Q: The target is a DUF559 domain-containing protein from Pasteurellaceae, with this sequence: MRNQNKQLAQYATELRRNMTDAEYALWYHLRNKNFCGIRFNRQVIIGRYIVDFCCRRLKLIIELDGIQHIEQARYDLERTKYLNNKGYKVIRFWNDEVLTKIDNVLEEIYIEIEQLSPLSLRQLPP

The starting binder is an antibody Fv: VH: QVQLVQSGAEVKKPGASVKVSCKASGYRFTAYFIHWVRQAPGQGLEWMGYIFPVLGETKYNEKFKGKATMTSDTSASTAYMELSSLRSDDTAVYYCARRLSGKSYFAYWGQGTTVTVSS VL: DIVMTQSPSTLSASVGDRVTITCKASQSIGSDLAWYQQKPGKAPKLLISDANKLQSGVPSRFSGSGSGTEFTLTISSLQPDDFATYFCQQYYGSPPTFGQGTKLEIK

This is the structural model for those sequences.
Amino acid sequence: MRNQNKQLAQYATELRRNMTDAEYALWYHLRNKNFCGIRFNRQVIIGRYIVDFCCRRLKLIIELDGIQHIEQARYDLERTKYLNNKGYKVIRFWNDEVLTKIDNVLEEIYIEIEQLSPLSLRQLPP
Amino acid sequence: QVQLVQSGAEVKKPGASVKVSCKASGYRFTAYFIHWVRQAPGQGLEWMGYIFPVLGETKYNEKFKGKATMTSDTSASTAYMELSSLRSDDTAVYYCARRLSGKSYFAYWGQGTTVTVSS
Amino acid sequence: DIVMTQSPSTLSASVGDRVTITCKASQSIGSDLAWYQQKPGKAPKLLISDANKLQSGVPSRFSGSGSGTEFTLTISSLQPDDFATYFCQQYYGSPPTFGQGTKLEIK
């Protein structure tokens, strides 16, 4: 994480400052453990990639895709394969889904958290 | 089998409040939003808002902000909608509804609760 | 809000008729449209999703078509059980909105 990752760290910091509307809408629900007590972080470095949202404990990555994503389809496939090989589950949403169908997005994320969680992580604190 | 069973019909005076319940069964109650939909007599359907029971988070159609309050009791698998300061134009059938898993349309509906507001 | 406009408001038809109900959106909604059937005193029942996907258990005489701003529900051979009110609903934007309904009556 030192010399070769210095540019990635700087770029990740810039991305954290410059949220898109869709990123803000989802982050509003995920931040500060607001989503089921699960810690998510934004613009997380995993190997050679910066991912939009990540829970390291559950190895869950959430990616938001813009309208230009078709031109990046091969890149997204190779990116997902790399992250899967690192043990991460990757789920993807369109920016428009987050902005117009946030309830459906949150339901899907919750279901993924349940499937990835040990039973104790799904329970309310005593 | 997913079921949404609502509380019975209510007759109220103007200025009163009413709390409609929607008891869910056949699925993980906390995992899905419960939506509320209004149908005035002889009229179409109008989305009022939702609650996400696991978080207690709500969203209201602007038309119903200040009129409706949506809550849930996860231990009872029950969602509630309270209507305050009732007027005669609040007379309607009120439905709870749930989306199909992974979809954005309503596959599951309660039977409806008729609220009648009259002097 | 995305306004959904149905036509006609009331449709009189006989058993065996082919009927068509139209739903127009105030902006493009792609294919994010559902059709519901509602009988008196009952909750809406989902018939069609994604503009043209027939739900399980719904008779094949029901079909949907359209995309963008204009959508149709067609019943190819009307049966007695089909006399009801029909609503379209968009789920492209928030809030979800419904058409005002089309009442299908026996002639």
């Amino acid at each position: 994480m030192r010399n070769q990752n210095k540019q990635l760290a700087q770029y990740a910091t810039e991305l954290r400052r410059n949220m898109t509307d869709a990123e803000y809408a989802l982050w509003y629900h995920l931040r500060n453990k607001n989503f089921c007590g699960i810690r998510f972080n934004r613009q997380v470095i995993i190997g050679r990639y910066i991912v939009d949202f990540c829970c390291r404990r559950l190895k869950l990555i959430i990616e938001l895709d813009g309208i230009q994503h078709i031109e990046q389809a091969r890149y997204d496939l190779e990116r997902t394969k790399y992250l899967n090989n690192k043990g991460y589950k990757v789920i993807r949403f369109w920016n428009d889904e987050v902005l117009t169908k946030i309830d459906n997005v949150l339901e899907e994320i919750y279901i993924e958290i349940e499937q990835l969680s040990p039973l104790s992580l799904r329970q309310l604190p005593p | 089998q997913v079921q949404l069973v609502q509380s019975g019909a209510e007759v109220k005076k103007p200025g009163a409040s009413v709390k409609v319940s929607c008891k869910a069964s056949g699925y993980r109650f906390t995992a899905y939003f419960i939506h509320w939909v209004r149908q005035a007599p002889g009229q179409g359907l109008e989305w009022m808002g939702y609650i996400f029971p696991v978080l207690g988070e709500t969203k209201y159609n602007e038309k119903f902000k200040g009129k409706a309050t949506m809550t849930s009791d996860t231990s009872a698998s029950t969602a509630y909608m309270e209507l305050s300061s009732l007027r005669s134009d609040d007379t309607a059938v009120y439905y709870c509804a749930r989306r199909l898993s992974g979809k954005s349309y309503f596959a599951y509906w309660g039977q409806g609760t008729t609220v009648t507001v009259s002097s | 809000d995305i306004v959904m406009t149905q036509s006609p408001s009331t449709l009189s038809a006989s058993v065996g008729d082919r009927v068509t109900i139209t739903c127009k959106a105030s902006q493009s909604i792609g294919s994010d449209l559902a059709w519901y059937q509602q009988k008196p005193g009952k909750a809406p029942k989902l018939l069609i999703s994604d503009a043209n996907k027939l739900q399980s258990g719904v008779p094949s005489r029901f079909s949907g078509s359209g995309s963008g701003t204009e959508f149709t529900l067609t019943i190819s051979s009307l049966q007695p059980d089909d006399f009801a009110t029909y609503f379209c609903q968009q789920y492209y934007g928030s809030p979800p909105t419904f058409g005002q309904g089309t009442k299908l009556e026996i002639k």

A: The structures and binding effects discussed here are computed predictions, plausible estimates rather than measurements.

Q: With each chain numbered sequentially, H: and L: marking the antibody's heavy and light chains, and target residues unprefixed, what does L:Y91P in CDR-L3 do?

A: It is predicted to be severely damaging, so the starting design stays. L:Y91 only grazes K101, yet with proline there the complex cannot be modelled with confidence. So slight a contact hardly explains the loss. Proline restricts the backbone and has no amide hydrogen, so it may distort the loop.

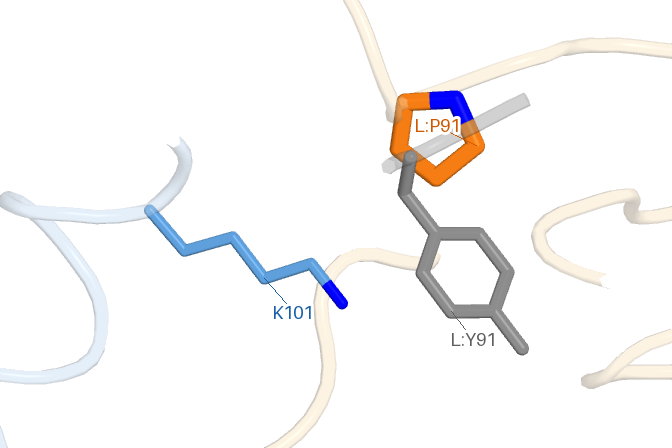
L:Y91P is shown near target K101, with the old side chain in gray, the new one in orange and the target residue in blue. Each close-up shows one of several predicted models, with close polar atoms joined by dashes; the text follows the consensus of the predictions, so the two can differ.

Q: What about H:S101R, in CDR-H3?

A: Predicted binding is stronger, and this variant becomes the best design so far. The serine only just reaches I111. Arginine lies against I111 and forms a salt bridge with E108, both in a target helix. It probably suits this spot because its long aliphatic stem can cover a hydrophobic residue while its charged tip meets an acidic one.

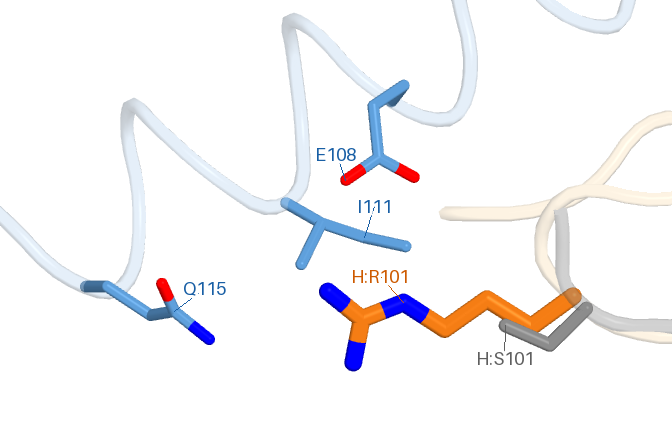
H:S101R is shown with target E108, I111 and Q115.

Q: With H:R101 in place, how does L:Y91K fare?

A: It is predicted to be tolerated, with no clear gain, and is not carried forward. Lysine trades the tyrosine's glancing contact with K101 for a salt bridge with D103. The cost of desolvating and ordering a flexible, charged side chain may cancel what the new pair offers.

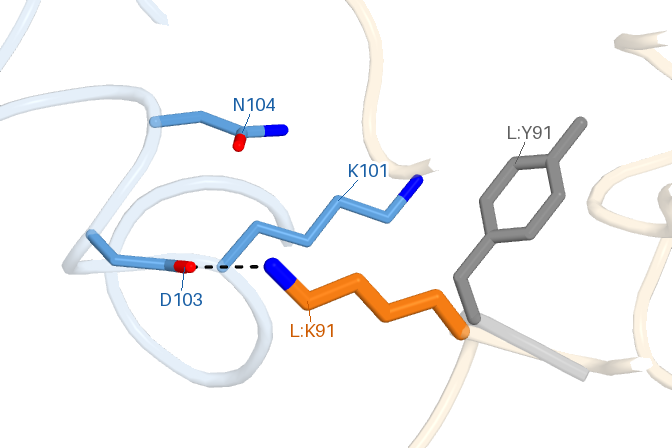
L:Y91K is shown with target K101, D103 and N104.

Q: What happens with H:S104R, in CDR-H3?

A: The predicted effect is strongly negative, and the serine stays. H:S104 sits against K101, whereas the arginine variant yields no reliable arrangement of antibody and target. A likely reading is that arginine is too bulky for this spot, and it would also bring a positive charge close to a target lysine.

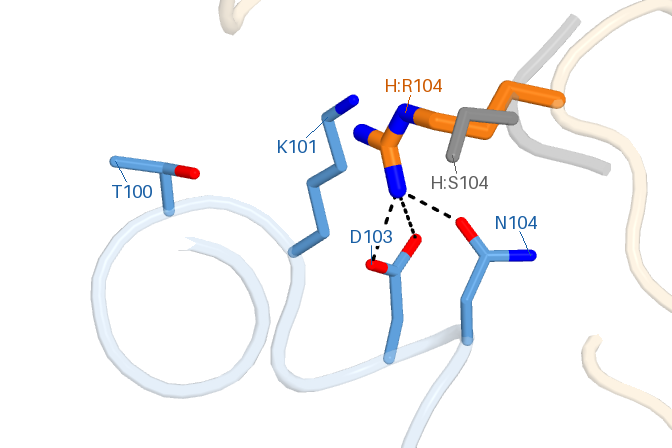
H:S104R is shown with target T100, K101, D103 and N104.

Q: And H:R99K, near the start of the same loop?

A: This edit is predicted to boost binding greatly, and it joins H:S101R in the best design so far. The arginine forms a salt bridge with D103. Lysine keeps that bridge and adds a hydrogen bond to N104, while elsewhere H:F52 comes into contact with Y110. Since the charge is unchanged, the gain presumably comes from fit: a compact ammonium group may settle between D103 and N104 more easily than a broad guanidinium.

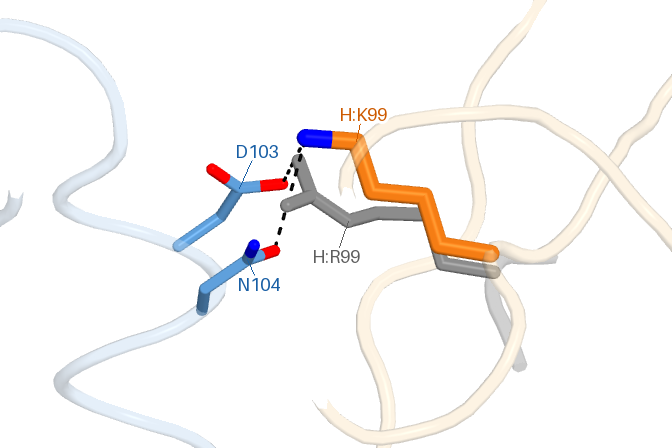
H:R99K is shown with target D103 and N104.

Q: What does H:H35A do, at the end of CDR-H1?

A: Predicted binding is far weaker, so the histidine is retained. H:H35 makes a hydrogen bond to D103, the same aspartate that H:K99 engages. An alanine side chain cannot make that bond, and the variant's placement on the target becomes uncertain. The edit probably deprives an enclosed carboxylate of a partner, and it may also leave a cavity beneath the loops.

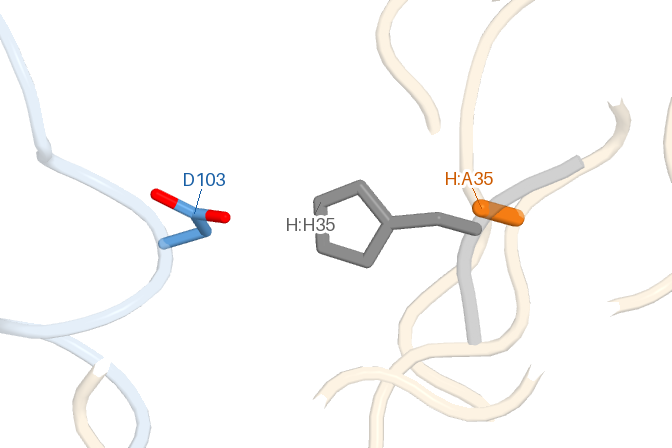
H:H35A is shown with target D103.

Q: How does H:E57L, in CDR-H2, compare?

A: It is predicted to be advantageous, making H:E57L/H:R99K/H:S101R the best design so far. The glutamate forms a hydrogen bond with target H29, and leucine rests against that histidine instead. A nonpolar contact with the ring may be worth more than a hydrogen bond that competes with water, and leucine is much easier to desolvate than a carboxylate.

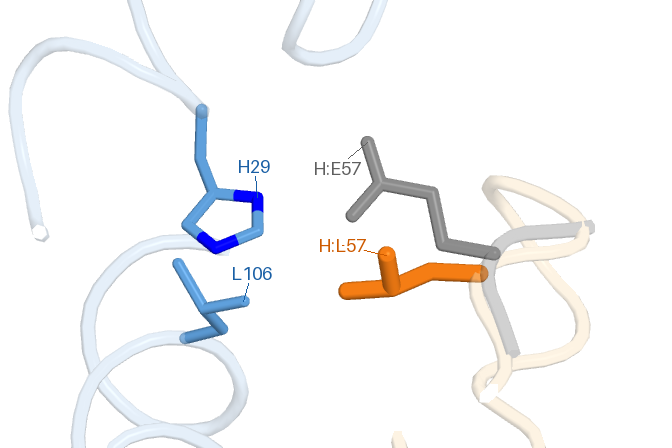
H:E57L is shown with target H29 and L106.

Q: What about H:Y50F, also in CDR-H2?

A: Predicted binding is essentially unchanged, and the tyrosine stays. Both side chains lie against D103. They differ only by a hydroxyl, which suggests that the ring supplies the contact and the hydroxyl adds little.

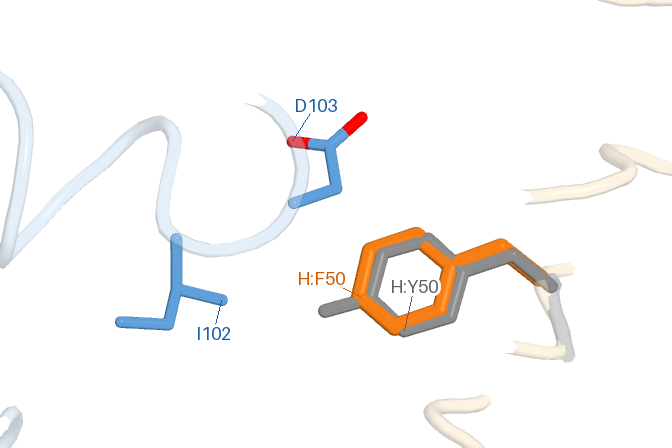
H:Y50F is shown with target I102 and D103.

Q: And H:F52L, two positions along?

A: It is predicted to diminish binding sharply and is not kept. H:F52 nestles against a hydrophobic patch formed by target F35, in a loop, and target L106, in a helix. Leucine holds no consistent contact with the target, and a salt bridge gained between L:D32 and K101 does not compensate. Being hydrophobic is apparently not enough here, and the patch seems to need the reach and flat face of the ring.

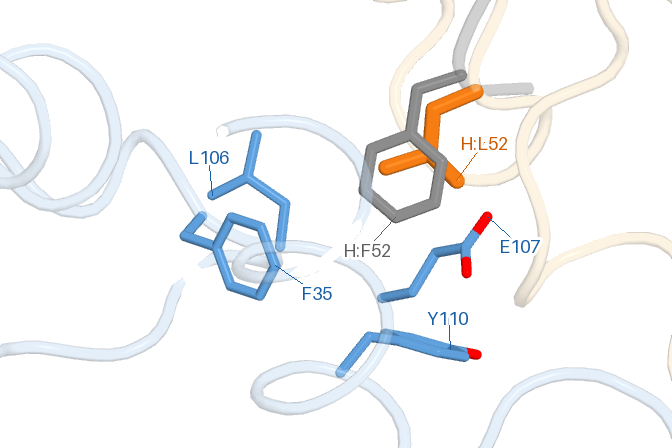
H:F52L is shown with target F35, L106, E107 and Y110.

Q: What is the effect of H:Y32F, in CDR-H1?

A: The predicted effect is neutral, so the best design so far stands. Tyrosine touches both E107 and I111, while phenylalanine keeps only the contact with E107. The hydroxyl and the extra contact seem dispensable, perhaps because H:R101 also covers I111.

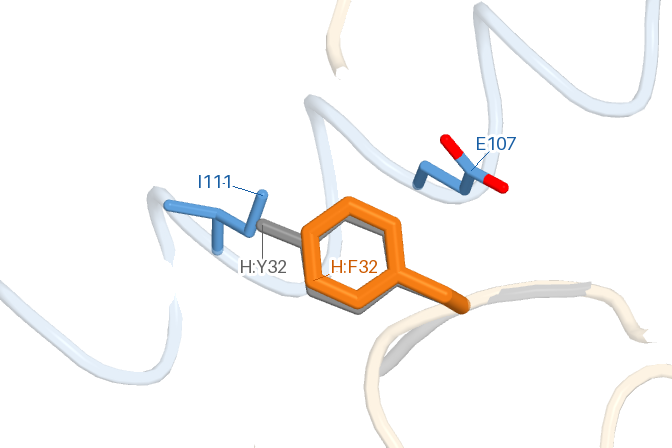
H:Y32F is shown with target E107 and I111.

Q: Back in CDR-L3, how does L:Y91H fare?

A: It is predicted to be tolerated, without a benefit that would carry it forward. In the best design so far, L:Y91 has a backbone hydrogen bond with K101, whereas histidine only brushes that residue. With tyrosine, lysine and histidine performing alike and proline far worse, this position probably depends more on backbone shape than on any particular contact.

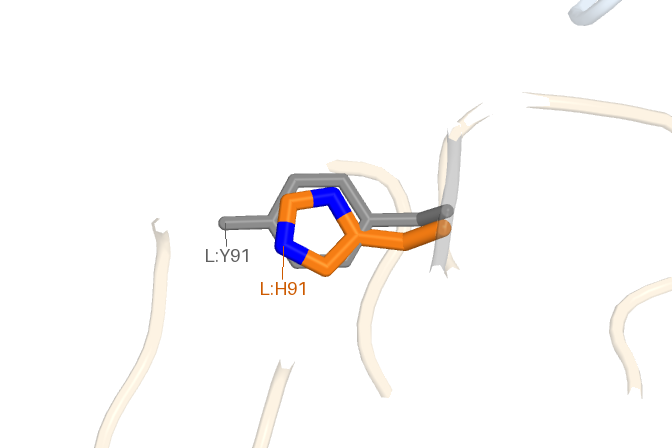
L:Y91H is shown with no target residue near enough to be drawn.

Q: What does H:A107Y do, toward the end of CDR-H3?

A: Predicted binding stays about the same, and the alanine remains. Neither residue makes a lasting contact with the target. There appears to be room for a much larger side chain, but nothing on the target for it to engage.

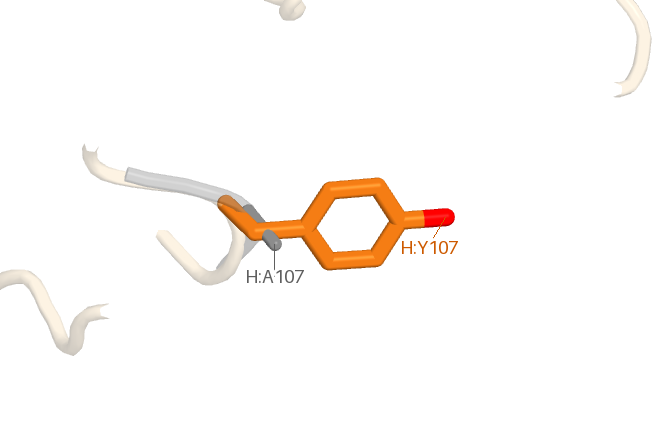
H:A107Y is shown without target residues, as none lies close enough.

Q: And H:R28H, in CDR-H1?

A: This edit is predicted to be tolerated, leaving the best design so far as it is. Arginine leans against E114 and forms a salt bridge with it, while histidine makes a hydrogen bond to the same glutamate. A polar partner seems sufficient, possibly because surrounding water weakens the advantage of a full charge pair.

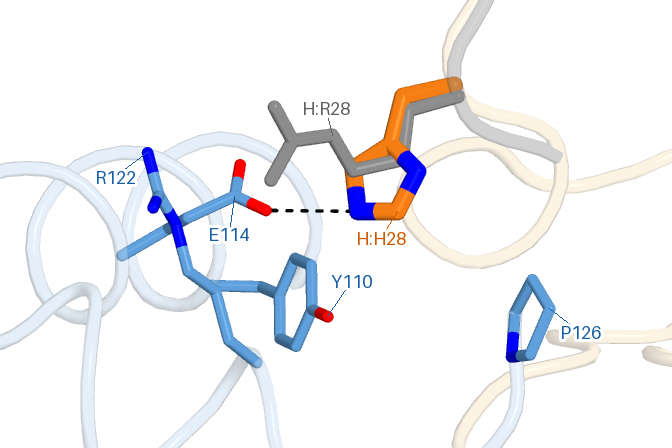
H:R28H is shown with target Y110, E114, R122 and P126.

Q: What about H:S104N, in CDR-H3?

A: The predicted effect is negligible, and the serine is kept. In the best design so far, H:S104 sits against K101 and hydrogen-bonds to target N104. Asparagine does both as well, although H:K99 loses its own hydrogen bond to N104. Set beside the arginine variant, this suggests that the position accepts modest, neutral polar side chains. It also hints that the H:K99 hydrogen bond alone does not explain the large gain from H:R99K.

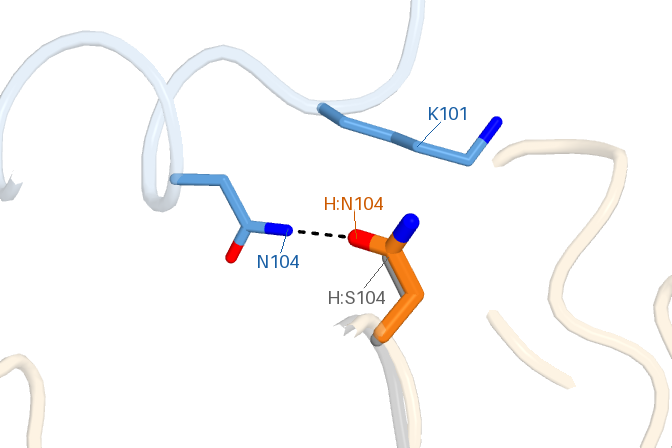
H:S104N is shown with target K101 and N104.

Q: Which variant ranks best overall?

A: It is H:E57L/H:R99K/H:S101R, which has a confidently modelled interface and much stronger predicted binding than the starting design. Its sequence is: VH: QVQLVQSGAEVKKPGASVKVSCKASGYRFTAYFIHWVRQAPGQGLEWMGYIFPVLGLTKYNEKFKGKATMTSDTSASTAYMELSSLRSDDTAVYYCARKLRGKSYFAYWGQGTTVTVSS VL: DIVMTQSPSTLSASVGDRVTITCKASQSIGSDLAWYQQKPGKAPKLLISDANKLQSGVPSRFSGSGSGTEFTLTISSLQPDDFATYFCQQYYGSPPTFGQGTKLEIK

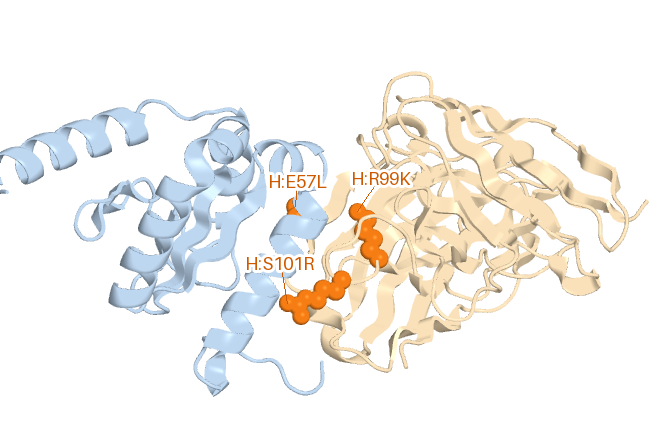
The whole final complex is shown with the target in pale blue, the binder in pale orange and the side chains that differ from the start as orange spheres.

Q: What does this target want from a binder?

A: The predictions favor an interface carried by the heavy chain along the helical stretch from D103 to E114. Around D103, they favor histidine at H:35 for its hydrogen bond, lysine over arginine at H:99, and either tyrosine or phenylalanine at H:50. Farther along, a long, positive side chain at H:101 serves both E108 and I111. H:F33 contacts target D103, L106 and E107, while H:T30, H:A31 and H:V54 meet Y110, though no variant tests these four positions.

In CDR-H2, the predictions favor nonpolar contacts, with an aromatic ring at H:52 against target F35 and L106, and leucine over glutamate at H:57 against target H29. Near K101 and N104, they favor a small, neutral polar residue at H:104. There is latitude at H:28, H:32, H:107 and L:91, and a new salt bridge does not by itself ensure stronger predicted binding. The edits to avoid are proline at L:91, arginine at H:104, and those that take away the histidine at H:35 or the aromatic ring at H:52.